# Shaping a minibinder for a DUF7793 protein

The target is a DUF7793 domain-containing protein from Crocinitomicaceae, and the sequence here may be just one domain of it.

Target sequence: MEHKFSAGTVERISNVLKITYDKSSPVTLADMKEITTIREQLFGNSNYASLIDLRGEVNLTKEARDYATNHSVIKKLRVAEVLLVNNFAEKLGVHTYVKFFRFKDNVTVMTDEDNALHWLGREFDKHKVKA

Starting binder, with 84 residues in three helices: SKREKLERKKRKNKRFLMKTFRKASPSERKEILKSLRNLAASVKADAKDSSDDDDYDEIEAFIELVDDFDEEALEYLEEKERRN

This is the structural model for those sequences.
């Protein structure tokens, strides 16, 4: 079941929070806080895995990006993340960015949604066992 | 040291980028260059708006990596044009 918000949709798929954007103007911090509200409704304070669909043309403000990446509750609860991109060139570029700026996070970049969901499920199960 | 770690990171990523670039199709090569140029521009814009100086060395290293890759990739393409 998809949940609409100001900048797109949020959906829970098993233990994965899938976020899709449909906003042409930059996604703001306020938009990100709407996602947090929906996450709390769907997961409470439980761990989750994140699937961020970047295949549309998506721009986030610096504040929105910082919040999604670094907010203390998000960092505590998010066990893994996939950035879903259109093609190999985007994957290579975004992967390089991740290795520089997100190297401490359990984050990867993929072009195929089914592969992303499979990987996220495995990463979530690994975290559950290591607790 | 932090500077030594950043230089190693730049070298490893540049080697990977060039290996991948040489194997890519002509259209993929154009898209790779465009993607990295756009990312570097975005990272550079974020640095101008940031009050956090702790990230400056990583940002500078990333921008230098993209510039170094772009230069080497264009040299590679020029060399391939001369061979055709």
């Amino acid at each position: 079941m998809e949940h609409k918000f100001s900048a797109g949709t949020v959906e829970r798929i098993s233990n994965v929070l899938k976020i899709t954007y449909d906003k042409s103007s930059p996604v703001t911090l306020a938009d990100m806080k709407e996602i947090t509200t929906i996450r709390e409704q769907l997961f409470g304070n439980s761990n989750y895995a994140s699937l961020i669909d970047l295949r549309g043309e998506v721009n986030l403000t610096k504040e929105a990006r910082d919040y999604a990446t670094n907010h203390s509750v998000i960092k505590k609860l998010r066990v893994a993340e996939v950035l879903l991109v259109n093609n190999f060139a985007e994957k290579l570029g975004v992967h390089t960015y991740v290795k520089f700026f997100r190297f401490k996070d359990n984050v990867t970049v993929m072009t195929d949604e089914d592969n992303a969901l499979h990987w996220l499920g495995r990463e979530f199960d690994k975290h559950k066992v290591k607790a | 040291s932090k500077r030594e770690k950043l230089e190693r990171k730049k070298r490893k990523n540049k080697r990977f980028l060039m290996k991948t670039f040489r194997k890519a199709s002509p259209s993929e090569r154009k898209e790779i260059l465009k993607s990295l140029r756009n990312l570097a521009a975005s990272v550079k814009a974020d640095a101008k708006d940031s009050s956090d100086d702790d990230d400056y060395d990583e940002i500078e290293a990333f921008i230098e990596l993209v510039d170094d890759f772009d230069e080497e990739a264009l040299e590679y393409l020029e060399e391939k044009e001369r061979r055709n």

The target's site is mostly helical. A largely nonpolar stretch runs from Phe88 to Phe101, with Phe103 in a loop beyond it and the charged Lys62, Arg65 and Asp66 alongside.

Every structure and binding verdict here is computed, and none is measured. Each design is compared with the reference, the best design so far, which stays in place unless a better one appears.

## The aromatic patch and its charged rim

Problem: Could F16M and S42W give the binder a tighter hold on the target?

Solution: No, the predicted hold stays similar. In the binder's second helix, Trp42 lies against the target's Arg65 and Tyr97, where serine only grazed Arg65. In its first helix, Met16 gives up phenylalanine's contact with target Leu92, and Lys9 loses a hydrogen bond to target Phe100. Gains and losses may cancel.

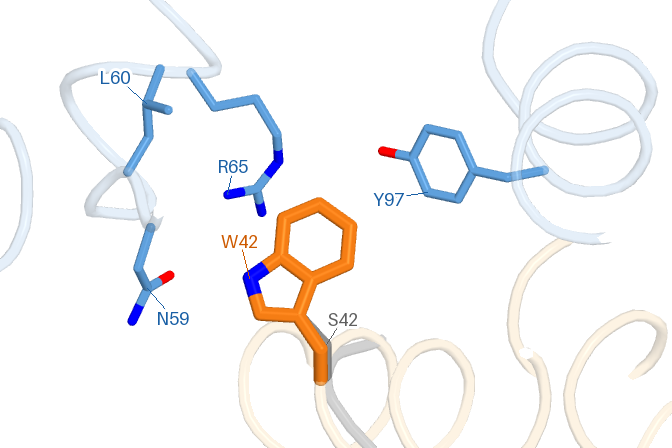
S42W near target Asn59, Leu60, Arg65 and Tyr97, with the old side chain gray, the new one orange and target residues blue. The close-ups each come from a single predicted structure, whose polar contacts are dashed; only those that persist from model to model count as bonds in the text.

Problem: K9Q, F16A, I59V and F62W: keep or toss, binding-wise?

Solution: Toss; predicted binding worsens. Binder Ala16 no longer reaches target Leu92, and Gln9 hydrogen-bonds to the target backbone at Lys99 but no longer at Phe100. In the binder's third helix, Val59 and Trp62 retain their partners, while nearby Val43 loses target Phe101. The bulkier ring may disturb its neighbors, though no change is tested alone.

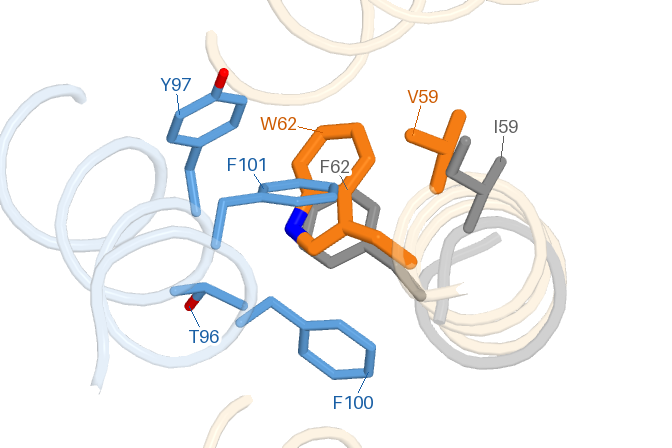
F62W and I59V beside target Thr96, Tyr97, Phe100 and Phe101.

Problem: Does D55E weaken the interaction between binder and target?

Solution: No, the modelled interaction tightens, and this design becomes the reference. Asp55, in the binder's third helix, had no steady partner. Glutamate, one carbon longer, forms a salt bridge with target Lys62, which seems to outweigh sitting near the like-charged target Asp66. The binder also picks up packing against the target's Phe88, His95 and Phe103.

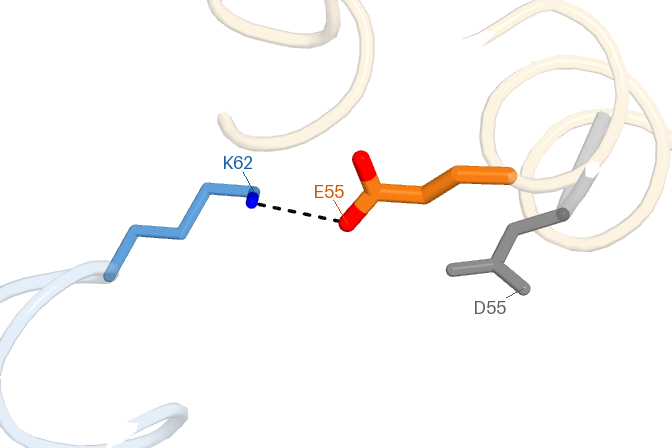
D55E beside target Lys62.

## The face around target Leu92 and Thr96

Problem: Could L17W, E28K, L39N and D46G give the binder a tighter hold?

Solution: No, the predicted hold is far looser, and no reliable bound arrangement emerges. In the reference, binder Leu17 rests on target Leu92 and Thr96, Glu28 on Phe88 and Leu39 on Gly93 and Tyr97, while Asp46 pairs with Arg65. Crowding, lost nonpolar surface, altered charge and a helix-loosening glycine could all contribute.

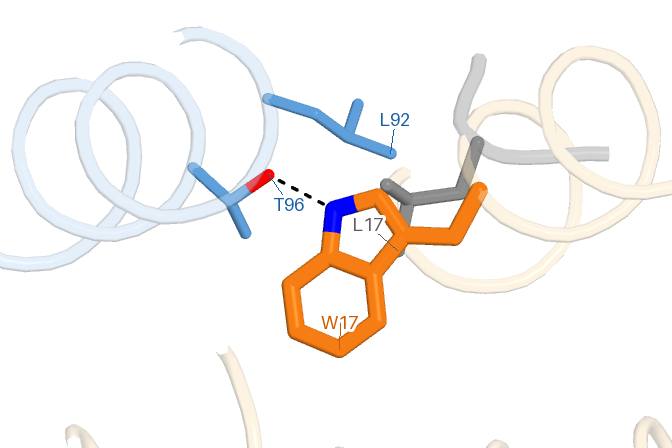
L17W with target Leu92 and Thr96.

Problem: L6K, I32N, V43I and F62V: keep or toss?

Solution: Toss; predicted binding is much worse, again without a trustworthy structure of the complex. Binder Leu6 only brushed the target, but Ile32 covered target Phe88, Ala89 and Leu92, and Val43 and Phe62 met its aromatic patch. Making Ile32 polar and shrinking Phe62 plausibly undermines both ends of the nonpolar face.

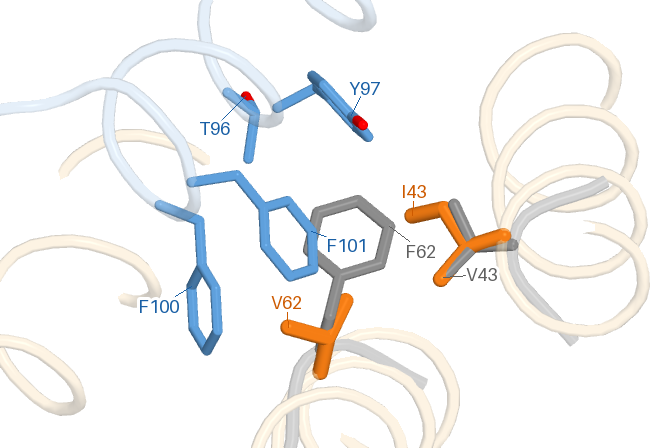
F62V and V43I, overlaid on the reference's pose, with target Thr96, Tyr97, Phe100 and Phe101.

Problem: Does L17E weaken the interaction?

Solution: Yes, the predicted interaction weakens. Binder Glu17 still touches target Leu92 and Thr96 and adds a hydrogen bond to His95. However, binder Phe16 slips off target Leu92, and Ile32 off Phe88. Pulling a charged group out of water and against a nonpolar surface probably costs more than the new bond repays.

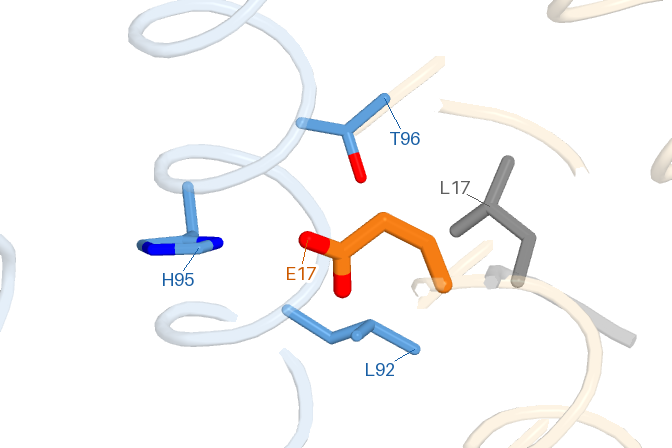
L17E with target Leu92, His95 and Thr96.

Problem: Could N13E, F16D, L36A and L39G tighten the binder's hold?

Solution: No, the computed hold is far looser. Binder Glu13 and Asp16 both form salt bridges with target Lys99, but position 16 abandons target Leu92 and His95. Binder Ala36 and Gly39 lose the leucines' contact with target Gly93, whose lack of a side chain leaves room for a partner to fill. Exposed charge pairs apparently cannot replace this packing.

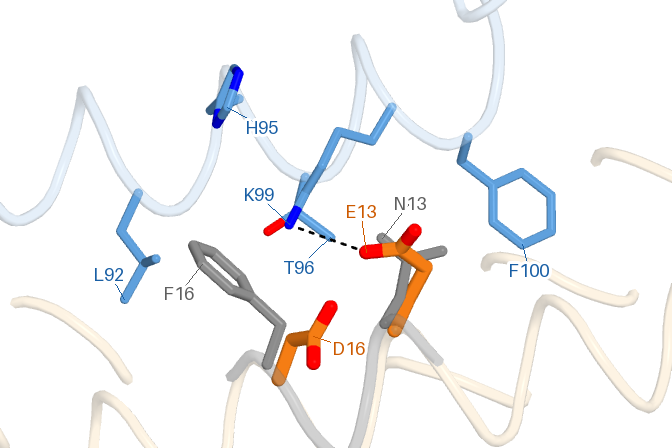
N13E and F16D with target Leu92, His95, Thr96, Lys99 and Phe100.

## Around target Phe100 and the neighboring surface

Problem: K9E, L17I, E28K and A61S: keep or toss?

Solution: Toss; predicted binding falls sharply. Binder Lys9 lay against target Phe100 and Phe103 and donated a hydrogen bond to the Phe100 backbone, which a glutamate side chain cannot do. Binder Ile17 loses target Leu92, Lys28 only skims Phe88, and Ser61 stays on Phe100. The damage may be shared among several changes.

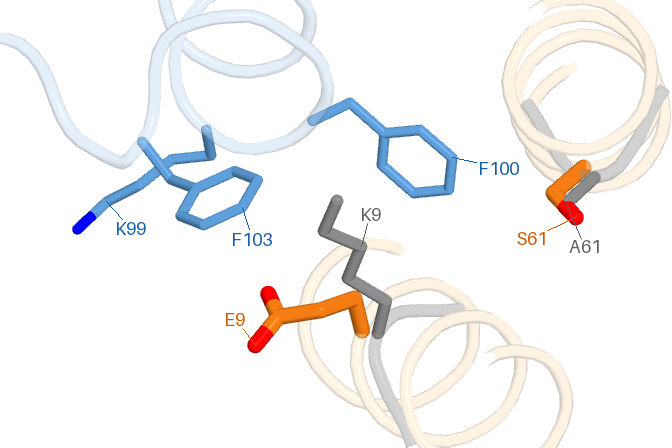
K9E and A61S with target Lys99, Phe100 and Phe103.

Problem: Does F16Y weaken the interaction?

Solution: No, the modelled interaction is essentially unaffected. Binder Tyr16 keeps a ring on target Leu92 but drops the His95 contact, which suggests that contact matters little.

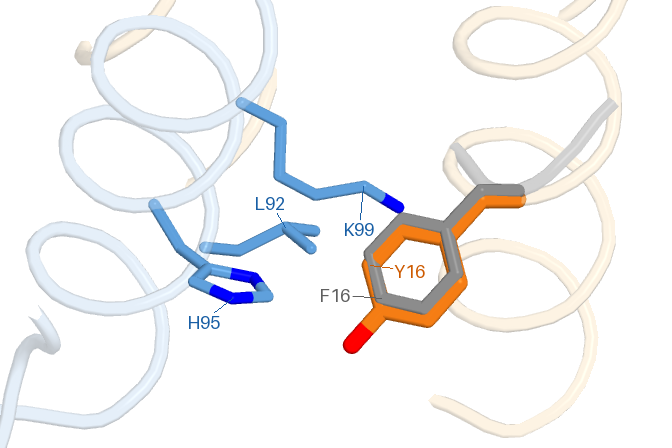
F16Y with target Leu92, His95 and Lys99.

Problem: Could L6R, N13G, L39T and F62I give a tighter hold?

Solution: No, the predicted hold is much looser. Binder Arg6 and Gly13 lose contacts that were already faint. Binder Thr39 trades packing on target Gly93 and Tyr97 for a hydrogen bond to the Gly93 backbone. Binder Ile62 keeps target Thr96 and Phe100 but misses Tyr97 and Phe101. Uncovering these rings is a likely cause, perhaps compounded by binder Lys9 losing its hydrogen bond.

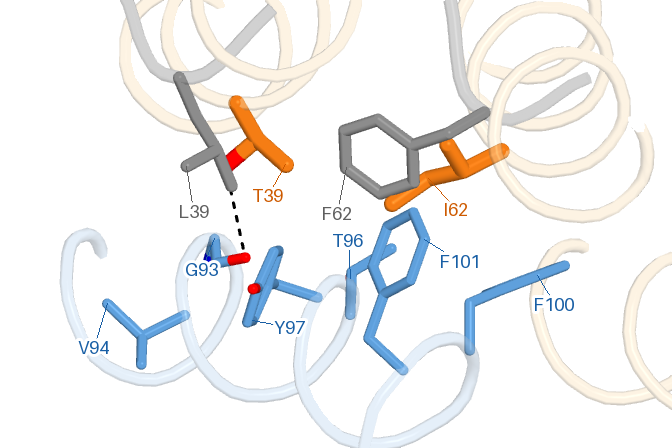
F62I and L39T with target Gly93, Val94, Thr96, Tyr97, Phe100 and Phe101.

Problem: K9R and S42M: keep or toss?

Solution: Keep; predicted binding improves, and both changes enter the reference. Binder Arg9 preserves lysine's contacts with target Phe100 and Phe103. Flexible Met42 settles against target Arg65 and Tyr97, where serine had no steady contact. That added packing may help, but Trp42 reached the same residues in a design with no net gain, so the credit stays with the pair.

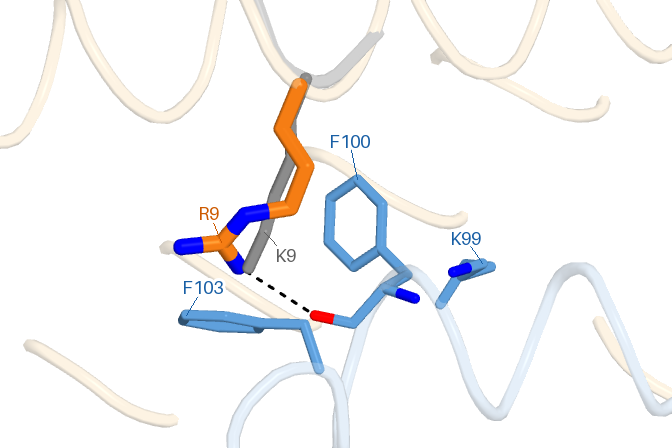
K9R with target Lys99, Phe100 and Phe103.

## The edges of the interface

Problem: Does D46S weaken the interaction?

Solution: Yes, it weakens the predicted interaction. Binder Ser46, in the second helix, still touches target Lys62, but a neutral hydrogen bond replaces the salt bridge to Arg65. Beside these positive residues, the negative charge itself seems to count.

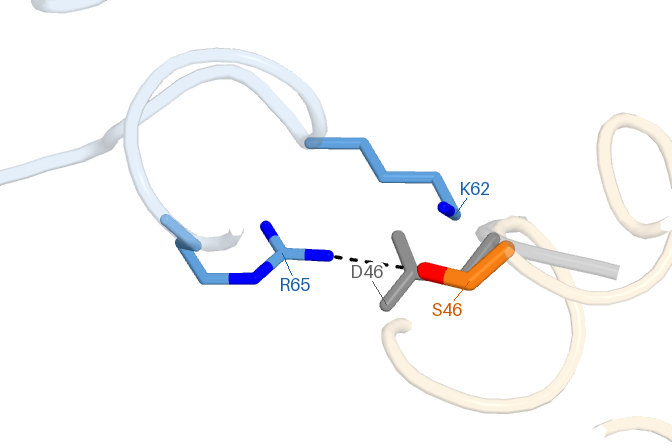
D46S with target Lys62 and Arg65.

Problem: Could K80Q give the binder a tighter hold?

Solution: No, the computed hold stays similar. Position 80 lies late in the binder's third helix, where neither lysine nor glutamine makes lasting contact with the target.

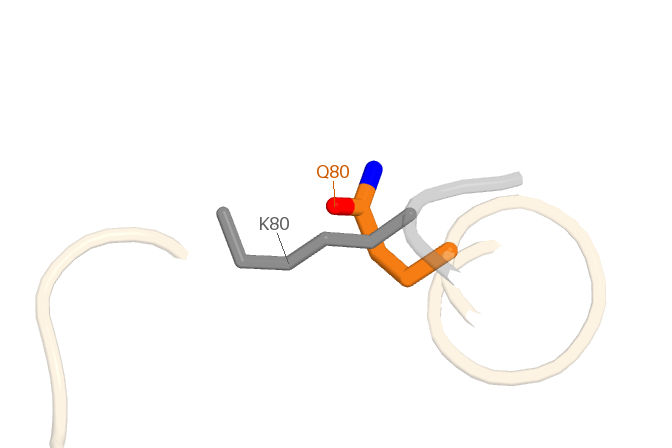
K80Q, with no target residue near enough to draw.

Problem: I59N: keep or toss?

Solution: Either, since predicted binding is about the same; the reference keeps isoleucine. Both side chains only graze target Phe101, so this binder position appears able to turn polar at little cost.

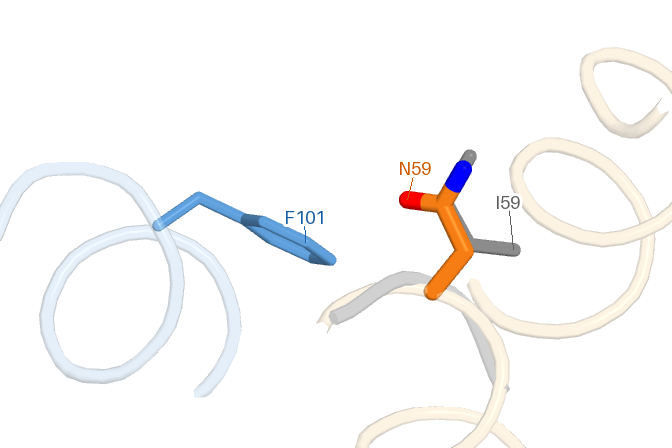
I59N beside target Phe101.

Problem: Do R9M and A61I weaken the interaction?

Solution: No, the predicted interaction is essentially unaffected. Binder Met9 lies on target Lys99 and Phe100, giving up the backbone hydrogen bond and Phe103, while Ile61 touches Phe100 as alanine did. Binder Asn13 gains a hydrogen bond to target Lys99. Arginine's bond thus looks dispensable, at least in this combination.

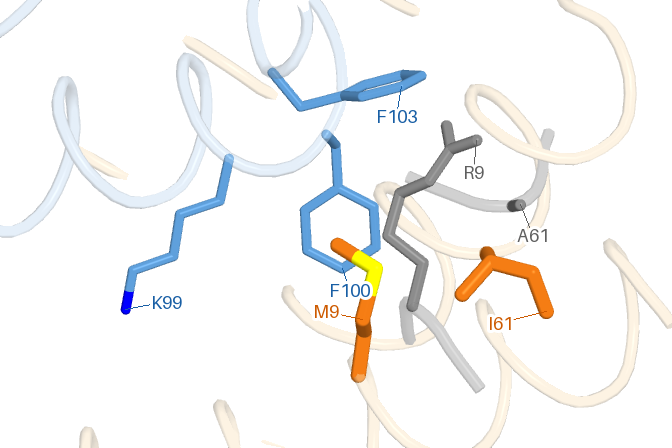
R9M and A61I with target Lys99, Phe100 and Phe103.

Problem: Could S35F and E55S give a tighter hold?

Solution: No, the modelled hold stays similar. Binder Phe35, in the second helix, exchanges serine's hydrogen bond to the target's Ala89 backbone for packing on Glu90, Gly93 and Val94. Binder Ser55 loses both the salt bridge to target Lys62 and the unfavorable approach to Asp66. New packing may offset the lost bridge.

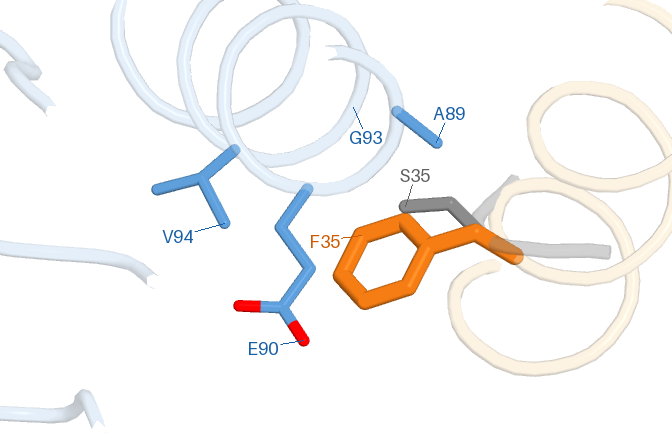
S35F with target Ala89, Glu90, Gly93 and Val94.

Problem: D46Q: keep or toss?

Solution: Toss; predicted binding worsens. Binder Gln46 stays against target Lys62 but makes no salt bridge with Arg65. A shorter and a longer neutral side chain have now both fallen behind aspartate, pointing again to charge.

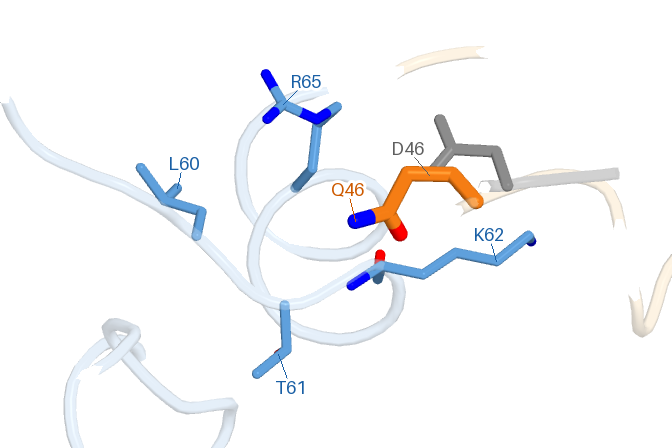
D46Q with target Leu60, Thr61, Lys62 and Arg65.

Problem: Do A24G, I32V, S35V and I59N weaken the interaction?

Solution: No, the predicted interaction tightens, making this design the reference. Binder Gly24, in a loop, now brushes target Phe88. Binder Val32 keeps target Ala89 and Leu92 and adds Phe88, while Val35 swaps serine's hydrogen bond for packing on Ala89 and Glu90. I59N was neutral alone and still only skims target Phe101, so a closer fit around Phe88 and Ala89 is the likelier explanation.

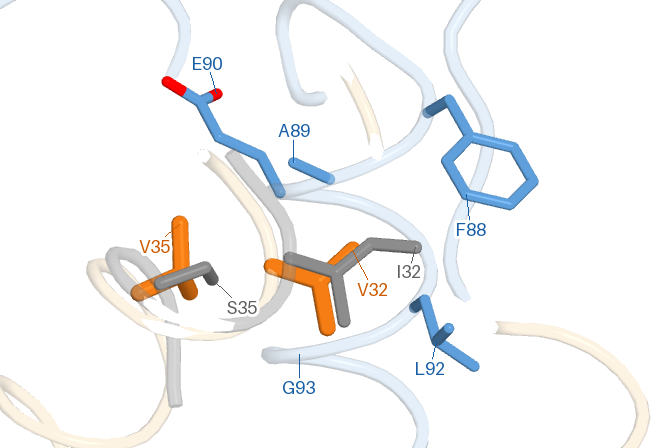
I32V and S35V with target Phe88, Ala89, Glu90, Leu92 and Gly93.

## The whole interface

This last reference is the best design overall. It carries K9R, A24G, I32V, S35V, S42M, D55E and I59N, and is predicted to bind far better than the starting binder, with a confidently modelled interface.

Final sequence: SKREKLERRKRKNKRFLMKTFRKGSPSERKEVLKVLRNLAAMVKADAKDSSDDDEYDENEAFIELVDDFDEEALEYLEEKERRN

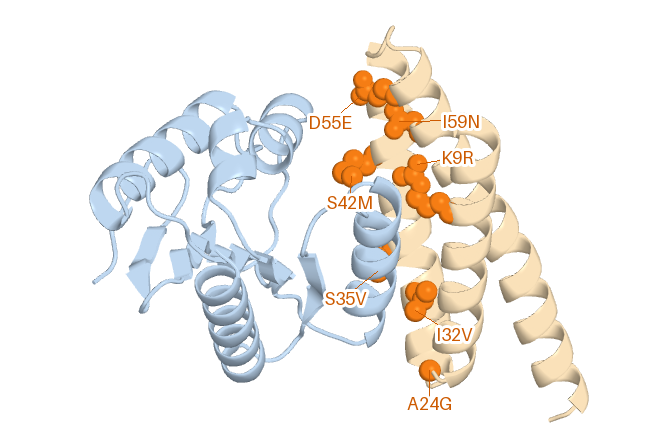
The final complex, with the target pale blue, the binder pale orange and side chains that differ from the start as orange spheres.

The predictions favor continuous nonpolar cover of the target's helix. On the binder, that means Leu17 and phenylalanine or tyrosine at 16 over target Leu92, valines at 32 and 35 around Ala89, and leucines at 36 and 39 over Gly93. Binder Phe62 spans the target's Tyr97, Phe100 and Phe101, with Met42 on Tyr97 and a long side chain such as Arg9 along Phe100. Most of these preferences come from grouped changes, so they are tentative individually.

At the rim, single changes give firmer support for acids on the binder: aspartate at 46 for target Arg65, and glutamate rather than aspartate at 55 for Lys62. Binder positions 59 and 80 tolerate neutral polar residues. The predictions argue against neutralizing binder Asp46, putting an acid in place of Leu17, or giving up the large nonpolar side chains at 36, 39 and 62, even when new hydrogen bonds or salt bridges come in exchange.